# Substitutions in a minibinder against a bacterial Roadblock/LAMTOR2 domain

An exposed β-strand beside a helix poses a mixed chemical problem, with backbone groups to pair, hydrophobic side chains to cover and charges to accommodate. Here the target was a bacterial Roadblock/LAMTOR2 domain-containing protein, and the binder was a 63-residue minibinder. All structures and effects on binding were inferred by computation, and none was observed experimentally.

Target sequence: MKNGLMEINETMGVWGSLICDNQGALLEDLTPPALNKATLENVSRHVLDIIGTIGEDLAGLHEVVLHYKQRKVFAVDIQQAILIVICTPSVDIPLLRMSVNVVLARWQSDPKIQKQFEKAFVERV

Starting binder sequence: MYKLEIRQPDGSAAIEAYFDNDKPYDEKTFKKIYKKGKKVVKKIRKRHPEFAGAEFYVYPADR

The predicted pose of the binder on its target:
């Protein structure tokens, strides 16, 4: 998983990336040291609250982009987890989406990565 | 596929949400999505103060 996050972070304008579970608990991250674990979990819970609110009435949500004046947050549902990418406001979202989609396709076809997701979910239940 | 956009009029915050939808795009389906989008925006306004004045828009997506 860390190698995929490294590849995503190479997109210009990305500060860092993380994977959280459906409760907002951090599974993996590759972020600058200034973004501590508590901050990352707060970001994750905020994103999950928005996704959850939307999902109460609309099915099939797979991607959310949050736009704020000082940052953008790109979030993708990867089934048992959420991938969250924290970016500058100037990030090229279409370019980032392409980079993320390449990594996600690689993860979906990699049995080792799929076992890592399954193991993390069991340990959290 | 469609997109739901939720936006503060002053530009301070926005949400773009993308949905997988295999249903045919027709007037009945659009009306249902729009009606549900109104419910979503009301909940977003209540639960997230940065979106207290938010408006919403629904766009059909091309693939």
């Amino acid at each position: 998983m860390k190698n995929g996050l490294m590849e995503i972070n190479e997109t210009m304008g990305v500060w860092g990336s993380l994977i959280c579970d459906n409760q907002g608990a951090l599974l993996e991250d590759l972020t600058p040291p200034a973004l501590n674990k508590a901050t990352l979990e707060n970001v994750s819970r905020h994103v999950l609250d928005i996704i959850g609110t939307i999902g109460e009435d609309l099915a099939g949500l797979h991607e959310v982009v949050l736009h704020y004046k000082q940052r953008k947050v790109f979030a993708v549902d990867i089934q048992q987890a959420i991938l969250i990418v924290i970016c500058t406001p100037s990030v090229d979202i279409p370019l980032l989406r392409m980079s993320v989609n390449v990594v996600l396709a690689r993860w979906q076809s990699d049995p080792k990565i799929q076992k890592q997701f399954e193991k993390a979910f069991v340990e959290r239940v | 596929m469609y997109k739901l956009e939720i936006r503060q009029p002053d530009g301070s915050a926005a949400i773009e949400a993308y949905f997988d939808n295999d249903k045919p795009y027709d007037e009945k389906t659009f009306k249902k999505i729009y009606k549900k989008g109104k419910k979503v925006v009301k909940k977003i306004r209540k639960r997230h103060p940065e979106f207290a004045g938010a408006e919403f828009y629904v766009y059909p997506a091309d693939r």

In the starting model, the binder's second strand paired with the target strand running from His62 to His67. The binder's helix lay against target Thr53, Ile54 and Leu58 and the acidic pair Glu56 and Asp57. Each mutant was made from and compared with the parent sequence, meaning the best binder up to that point.

## The paired strand and surrounding loops

The first mutant carried proline in place of Tyr25, a binder loop residue with no steady target contact. With proline present, predicted binding stayed level. The new residue also lay clear of the target, and the loop apparently tolerated its restricted backbone.

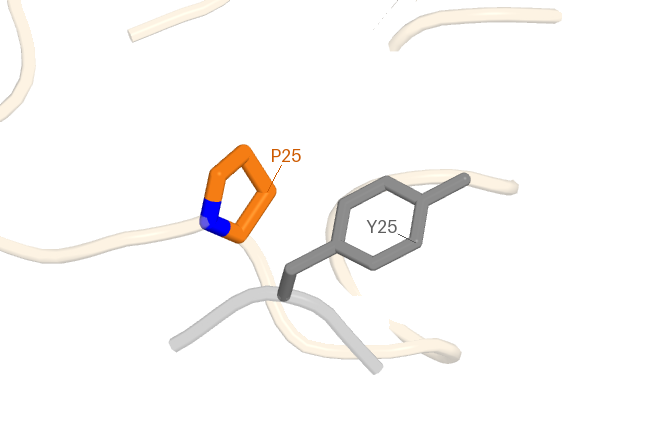
Proline in place of Tyr25, with no target residue near enough to draw; close-ups show old side chains in gray, new ones in orange and target residues in blue. Here and below, any dashes link polar atoms that lie close in one sampled model; the text counts only contacts that most of the models share.

Aspartate in place of Glu50 shortened a binder loop residue that hydrogen-bonded to target His46. Against the parent sequence, its computed binding was judged equivalent. Asp50 lost that bond and only grazed target Tyr68, while binder Phe51 settled against the same ring, possibly compensating.

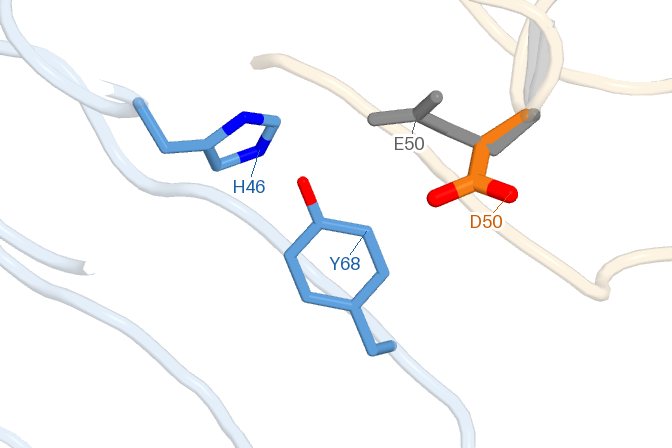
Aspartate in place of Glu50, with target His46 and Tyr68.

Tryptophan was tried in place of Glu16, a binder strand residue that paired with the backbone of target Val65 and both touched and hydrogen-bonded to target His67. The substitution had no appreciable effect on predicted binding. Trp16 kept the backbone pairing and covered both target residues, so added packing may have offset the lost bond to the histidine.

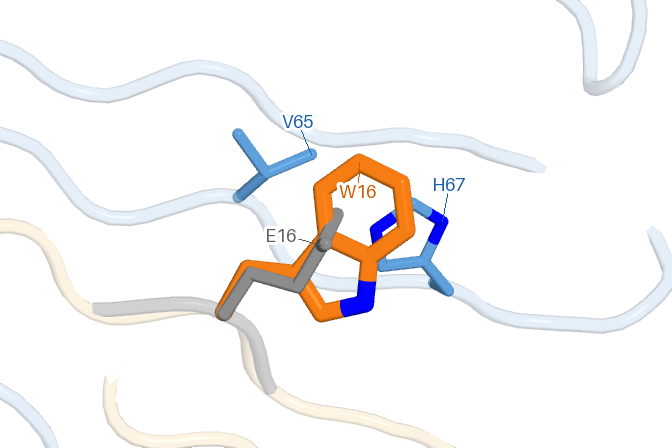
Tryptophan in place of Glu16, with target Val65 and His67.

Another mutant had tyrosine in place of Glu50, the loop partner of target His46. It was predicted to associate about as readily as the parent sequence. As with aspartate, the hydrogen bond disappeared, the new residue brushed target Tyr68, and binder Phe51 packed there. The bond therefore seemed dispensable.

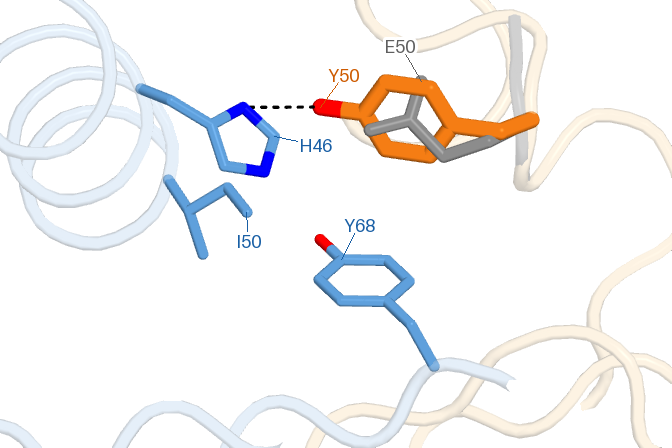
Tyrosine in place of Glu50, with target His46, Ile50 and Tyr68.

Lysine in place of Ala13 lengthened a binder loop residue that rested on target Tyr68. When it was introduced, predicted binding declined. Lys13 lay against target His67 instead, while binder Ala14 and Glu16 lost their packing on that histidine and binder Ile15 left target Ile50. The long, charged side chain probably disturbed the seating of the adjoining strand.

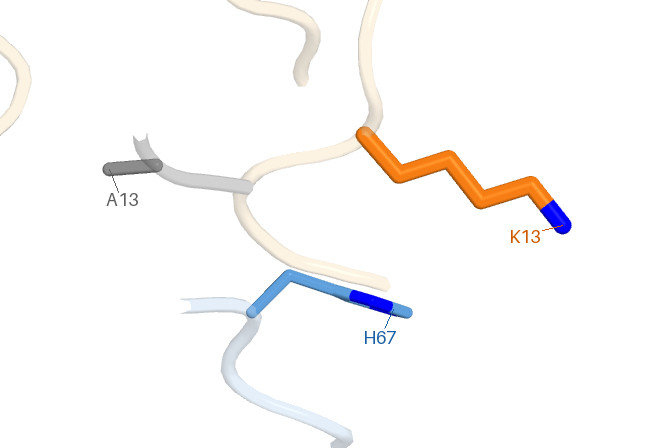
Lysine in place of Ala13, with target His67 and the old binder overlaid on the new pose.

## The binder helix

Tyrosine was tried in place of Arg47, which packed against and hydrogen-bonded to target Thr53 and formed a salt bridge with target Glu56. With tyrosine there, modelled binding stayed level. Tyr47 made no lasting contact, suggesting that the arginine's interactions contributed little net benefit, as is common where water competes for polar groups.

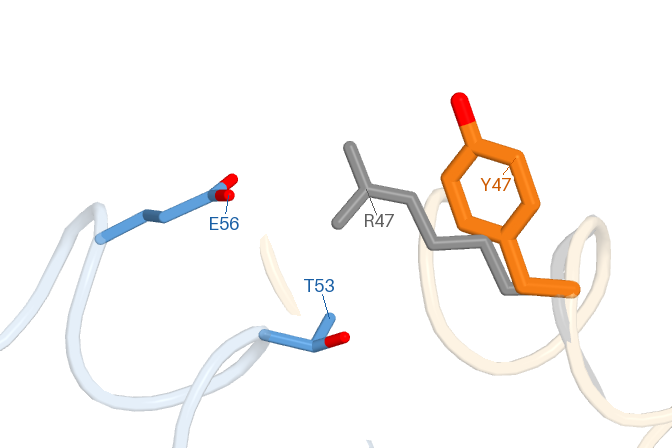
Tyrosine in place of Arg47, with target Thr53 and Glu56.

Histidine in place of Phe30 changed a helix position without steady target contact. This mutant's computed binding was judged better than the parent's, and it became the new parent sequence. His30 made no steady contact either, so the interface contacts did not explain the gain.

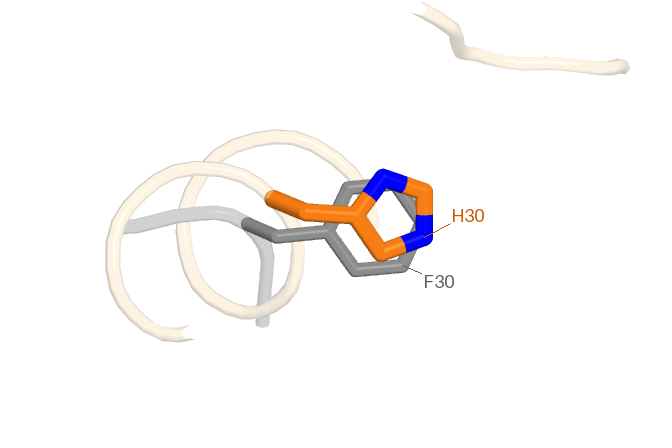
Histidine in place of Phe30, with no target residue near enough to draw.

## The strand pairing and its flanks

Leucine in place of Ala17 enlarged a binder strand residue that lightly touched target Ile54, Leu61, Glu63 and Val64. The substitution weakened predicted binding. Leu17 packed against the three hydrophobic residues, and binder Tyr18 gained a hydrogen bond to target Arg97. However, binder Phe19 lost target Ile54, and packing shifted around binder Ala13 and Ala14. Leucine may have crowded a space suited to alanine, making contacts at its neighbours' expense.

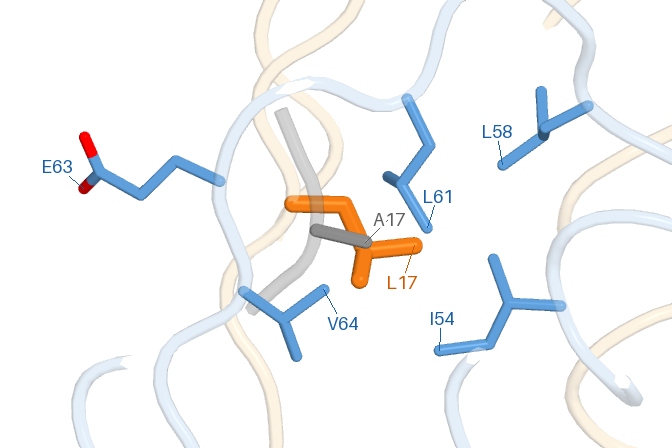
Leucine in place of Ala17, with target Ile54, Leu58, Leu61, Glu63 and Val64.

A triple mutant combined proline in place of Tyr18, arginine in place of Lys36 and glutamine in place of Lys43. The tyrosine had paired with the backbone of target His62 and Glu63. In the binder helix, Lys36 had touched target Asp57 and Leu58, while Lys43 had met target Thr53 and formed salt bridges with the acidic pair. The mutant was predicted to associate far less readily than the parent sequence.

Pro18 lost the backbone bonds, and binder Phe19 and Asp20 lost their contacts with target Gly60. Arg36 kept its predecessor's partners, whereas Gln43 lost both salt bridges. Proline lacks an amide hydrogen and plausibly broke the strand pairing, although its effect was not isolated.

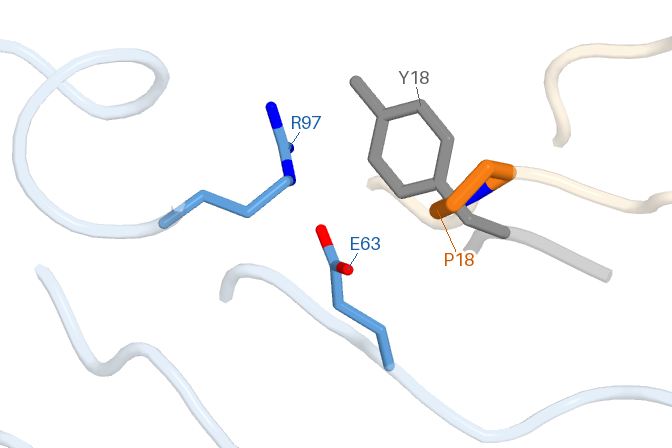
Proline in place of Tyr18, with target Glu63 and Arg97.

Threonine in place of Asp20 altered a binder loop residue that shared a backbone hydrogen bond with target Gly60 and leaned on target His62. When it entered the parent sequence, predicted binding held steady. Thr20 preserved both contacts and added a bond to the glycine's backbone. Main-chain pairing may have mattered more here than side-chain identity.

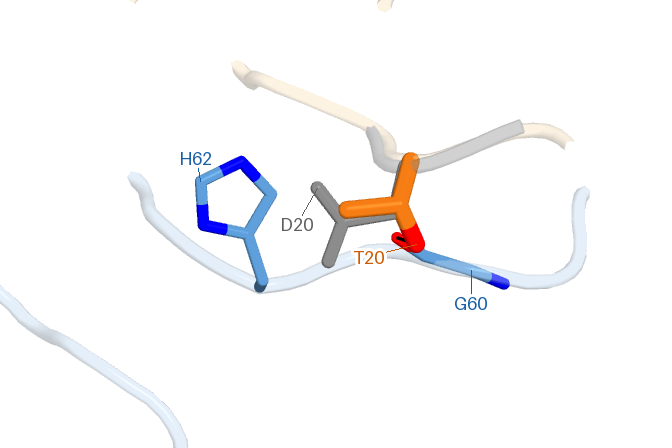
Threonine in place of Asp20, with target Gly60 and His62.

The next mutant carried glutamate in place of Tyr2, glycine in place of Ile44 and lysine in place of Glu50. The tyrosine, in the binder's first strand, had grazed target Leu58 and Ala59. The helical isoleucine had rested on target Thr53, and Glu50 had bonded to target His46. With all three present, predicted binding fell sharply.

Glu2 had no steady contact, and Gly44 scarcely reached the threonine. Lys50 packed against target Ile50 and Tyr68 and bonded to the backbone of target His67. Glycine may have loosened the helix, or losing the tyrosine may have weakened the fold, but these effects could not be separated.

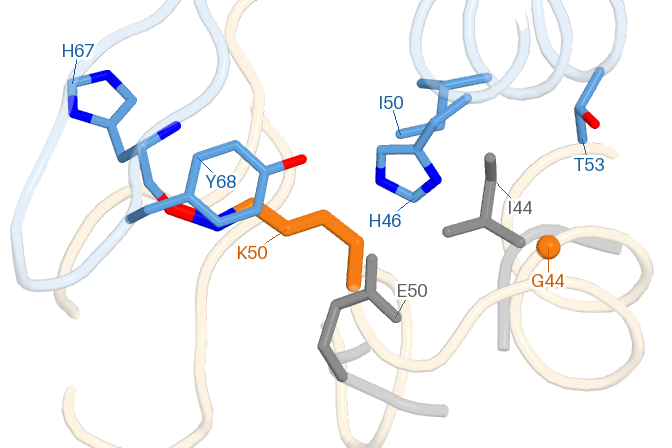
Lysine in place of Glu50 and glycine in place of Ile44, with target His46, Ile50, Thr53, His67 and Tyr68.

Glutamate in place of Ser12, tryptophan in place of Ala13 and arginine in place of Glu16 were tried together. On the target, the serine had skimmed His67, Tyr68 and Lys69, the alanine had touched Tyr68, and the glutamate had bonded to Val65 and His67. Computed binding was judged far worse than the parent's. All three positions kept their contacts, and only the seemingly dispensable bond from binder Glu50 to target His46 was lost. The contacts thus left the drop unexplained, although bulk at binder position 13 was a possible cause.

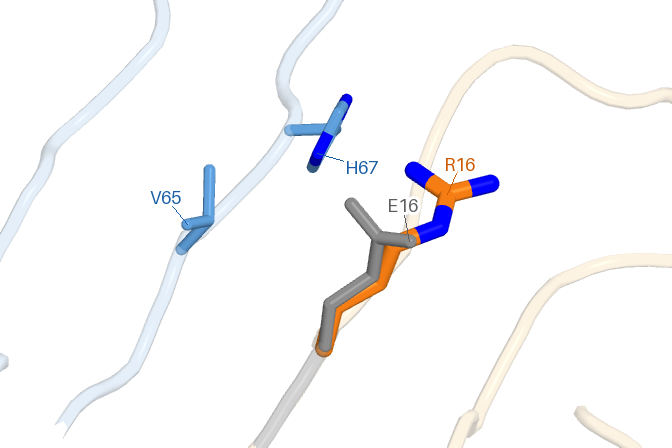
Arginine in place of Glu16, with target Val65 and His67.

Phenylalanine in place of Ala13, asparagine in place of Asp20 and methionine in place of His48 changed three binder loop positions. On the target, the first had contacted Tyr68, the second Gly60 and His62, and the third Ile50. Together the substitutions weakened modelled binding. Those contacts persisted, Met48 also reached target Asp49, and binder Glu50 lost its hydrogen bond. No single cause was isolated, but every mutant that enlarged Ala13 had fared worse.

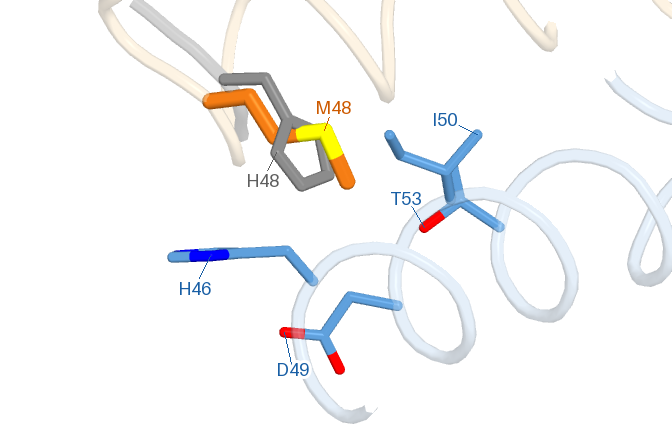
Methionine in place of His48, with target His46, Asp49, Ile50 and Thr53.

## Around target Asp57 and Leu58

Arginine in place of Lys39 conserved the charge of a binder helix residue lying against target Asp57. The mutant was expected to associate about as readily as the parent sequence. Arg39 formed a salt bridge with the aspartate, but either cation apparently suited this acidic edge.

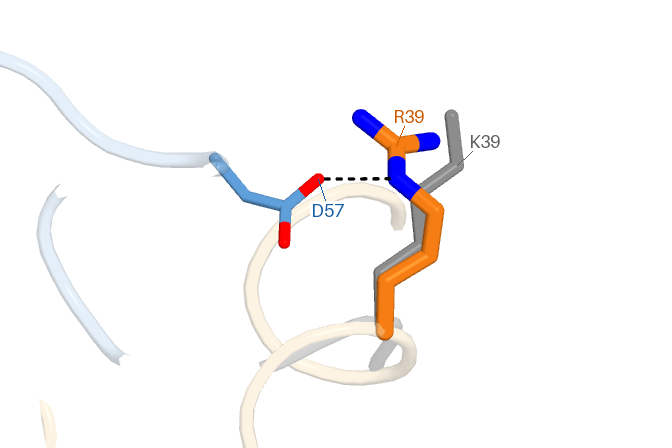
Arginine in place of Lys39, with target Asp57.

Leucine in place of Ile33 was combined with lysine in place of Tyr57 and valine in place of Ala61. The helical isoleucine had brushed target Leu58, while the tyrosine in the binder's third strand and the loop alanine had no steady target contact. When these were introduced, predicted binding improved, and the mutant became the parent sequence. Leu33 still only brushed the target leucine, and the other two remained without steady contacts. The gain may have arisen within the binder's fold and could not be assigned to one substitution.

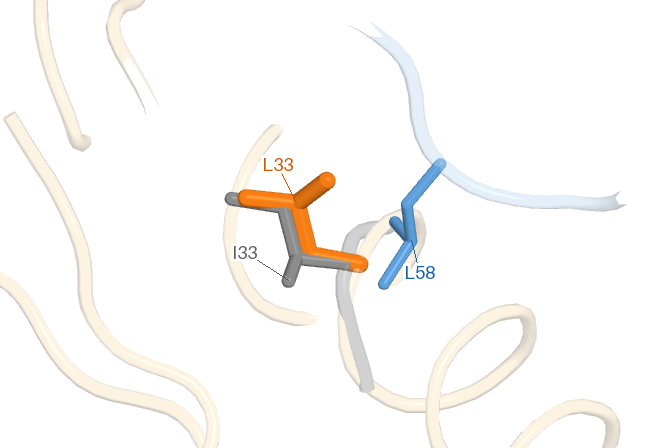
Leucine in place of Ile33, with target Leu58.

Alanine in place of Val40 trimmed a binder helix residue seated against target Ile54, Asp57 and Leu58. With alanine there, predicted binding stayed level, and the parent sequence was retained. Ala40 touched those residues only lightly, but binder Tyr2 and Ile44 gained packing on target Leu58 and Ile50, respectively, perhaps making up the difference.

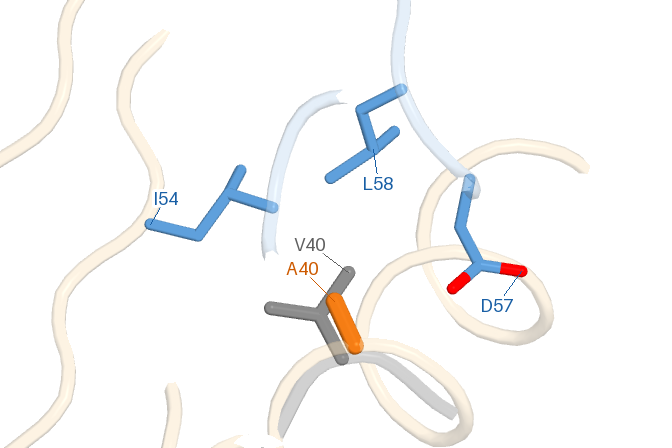
Alanine in place of Val40, with target Ile54, Asp57 and Leu58.

## The whole interface

The best design carried histidine in place of Phe30, leucine in place of Ile33, lysine in place of Tyr57 and valine in place of Ala61. Its predicted binding was far better than that of the starting binder, and its interface was modelled with confidence.

Final binder sequence: MYKLEIRQPDGSAAIEAYFDNDKPYDEKTHKKLYKKGKKVVKKIRKRHPEFAGAEFKVYPVDR

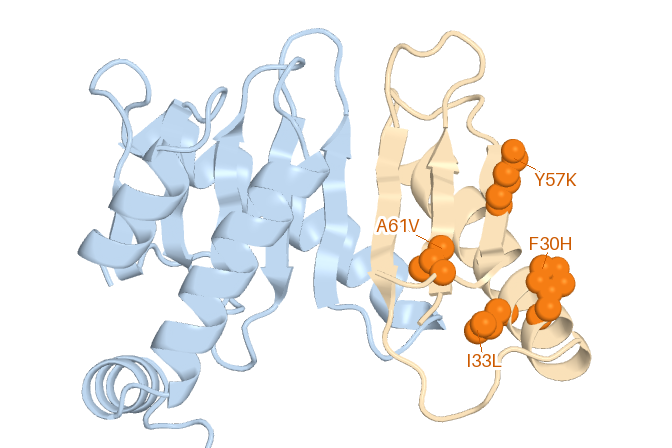
The final complex, with the target in pale blue, the binder in pale orange and side chains differing from the start as orange spheres.

Most starting contacts survived. In addition, binder Phe51 rested on target Tyr68, and binder Arg63 hydrogen-bonded to target His62 and formed a salt bridge with target Glu63, though it lay against the like-charged target Arg97.

Overall, the predictions favored a binder whose residues 14 to 20 maintained backbone pairing with target Gly60 to His67. Binder Ile15 and Phe19, neither of which was varied, supplied hydrophobic cover for target Ile50, Ile54, Leu58, Leu61 and Leu66. Basic helix residues faced target Glu56 and Asp57, although binder Arg47 was replaceable. Small side chains were favored at binder positions 13 and 17, whereas positions 16, 20, 39, 40 and 50 tolerated the single substitutions tried. The predicted gains came from positions with little or no target contact. The predictions argued against bulk at the two alanines and, less certainly because they were tried only in combination, against proline in the paired strand or glycine in the contacting helix.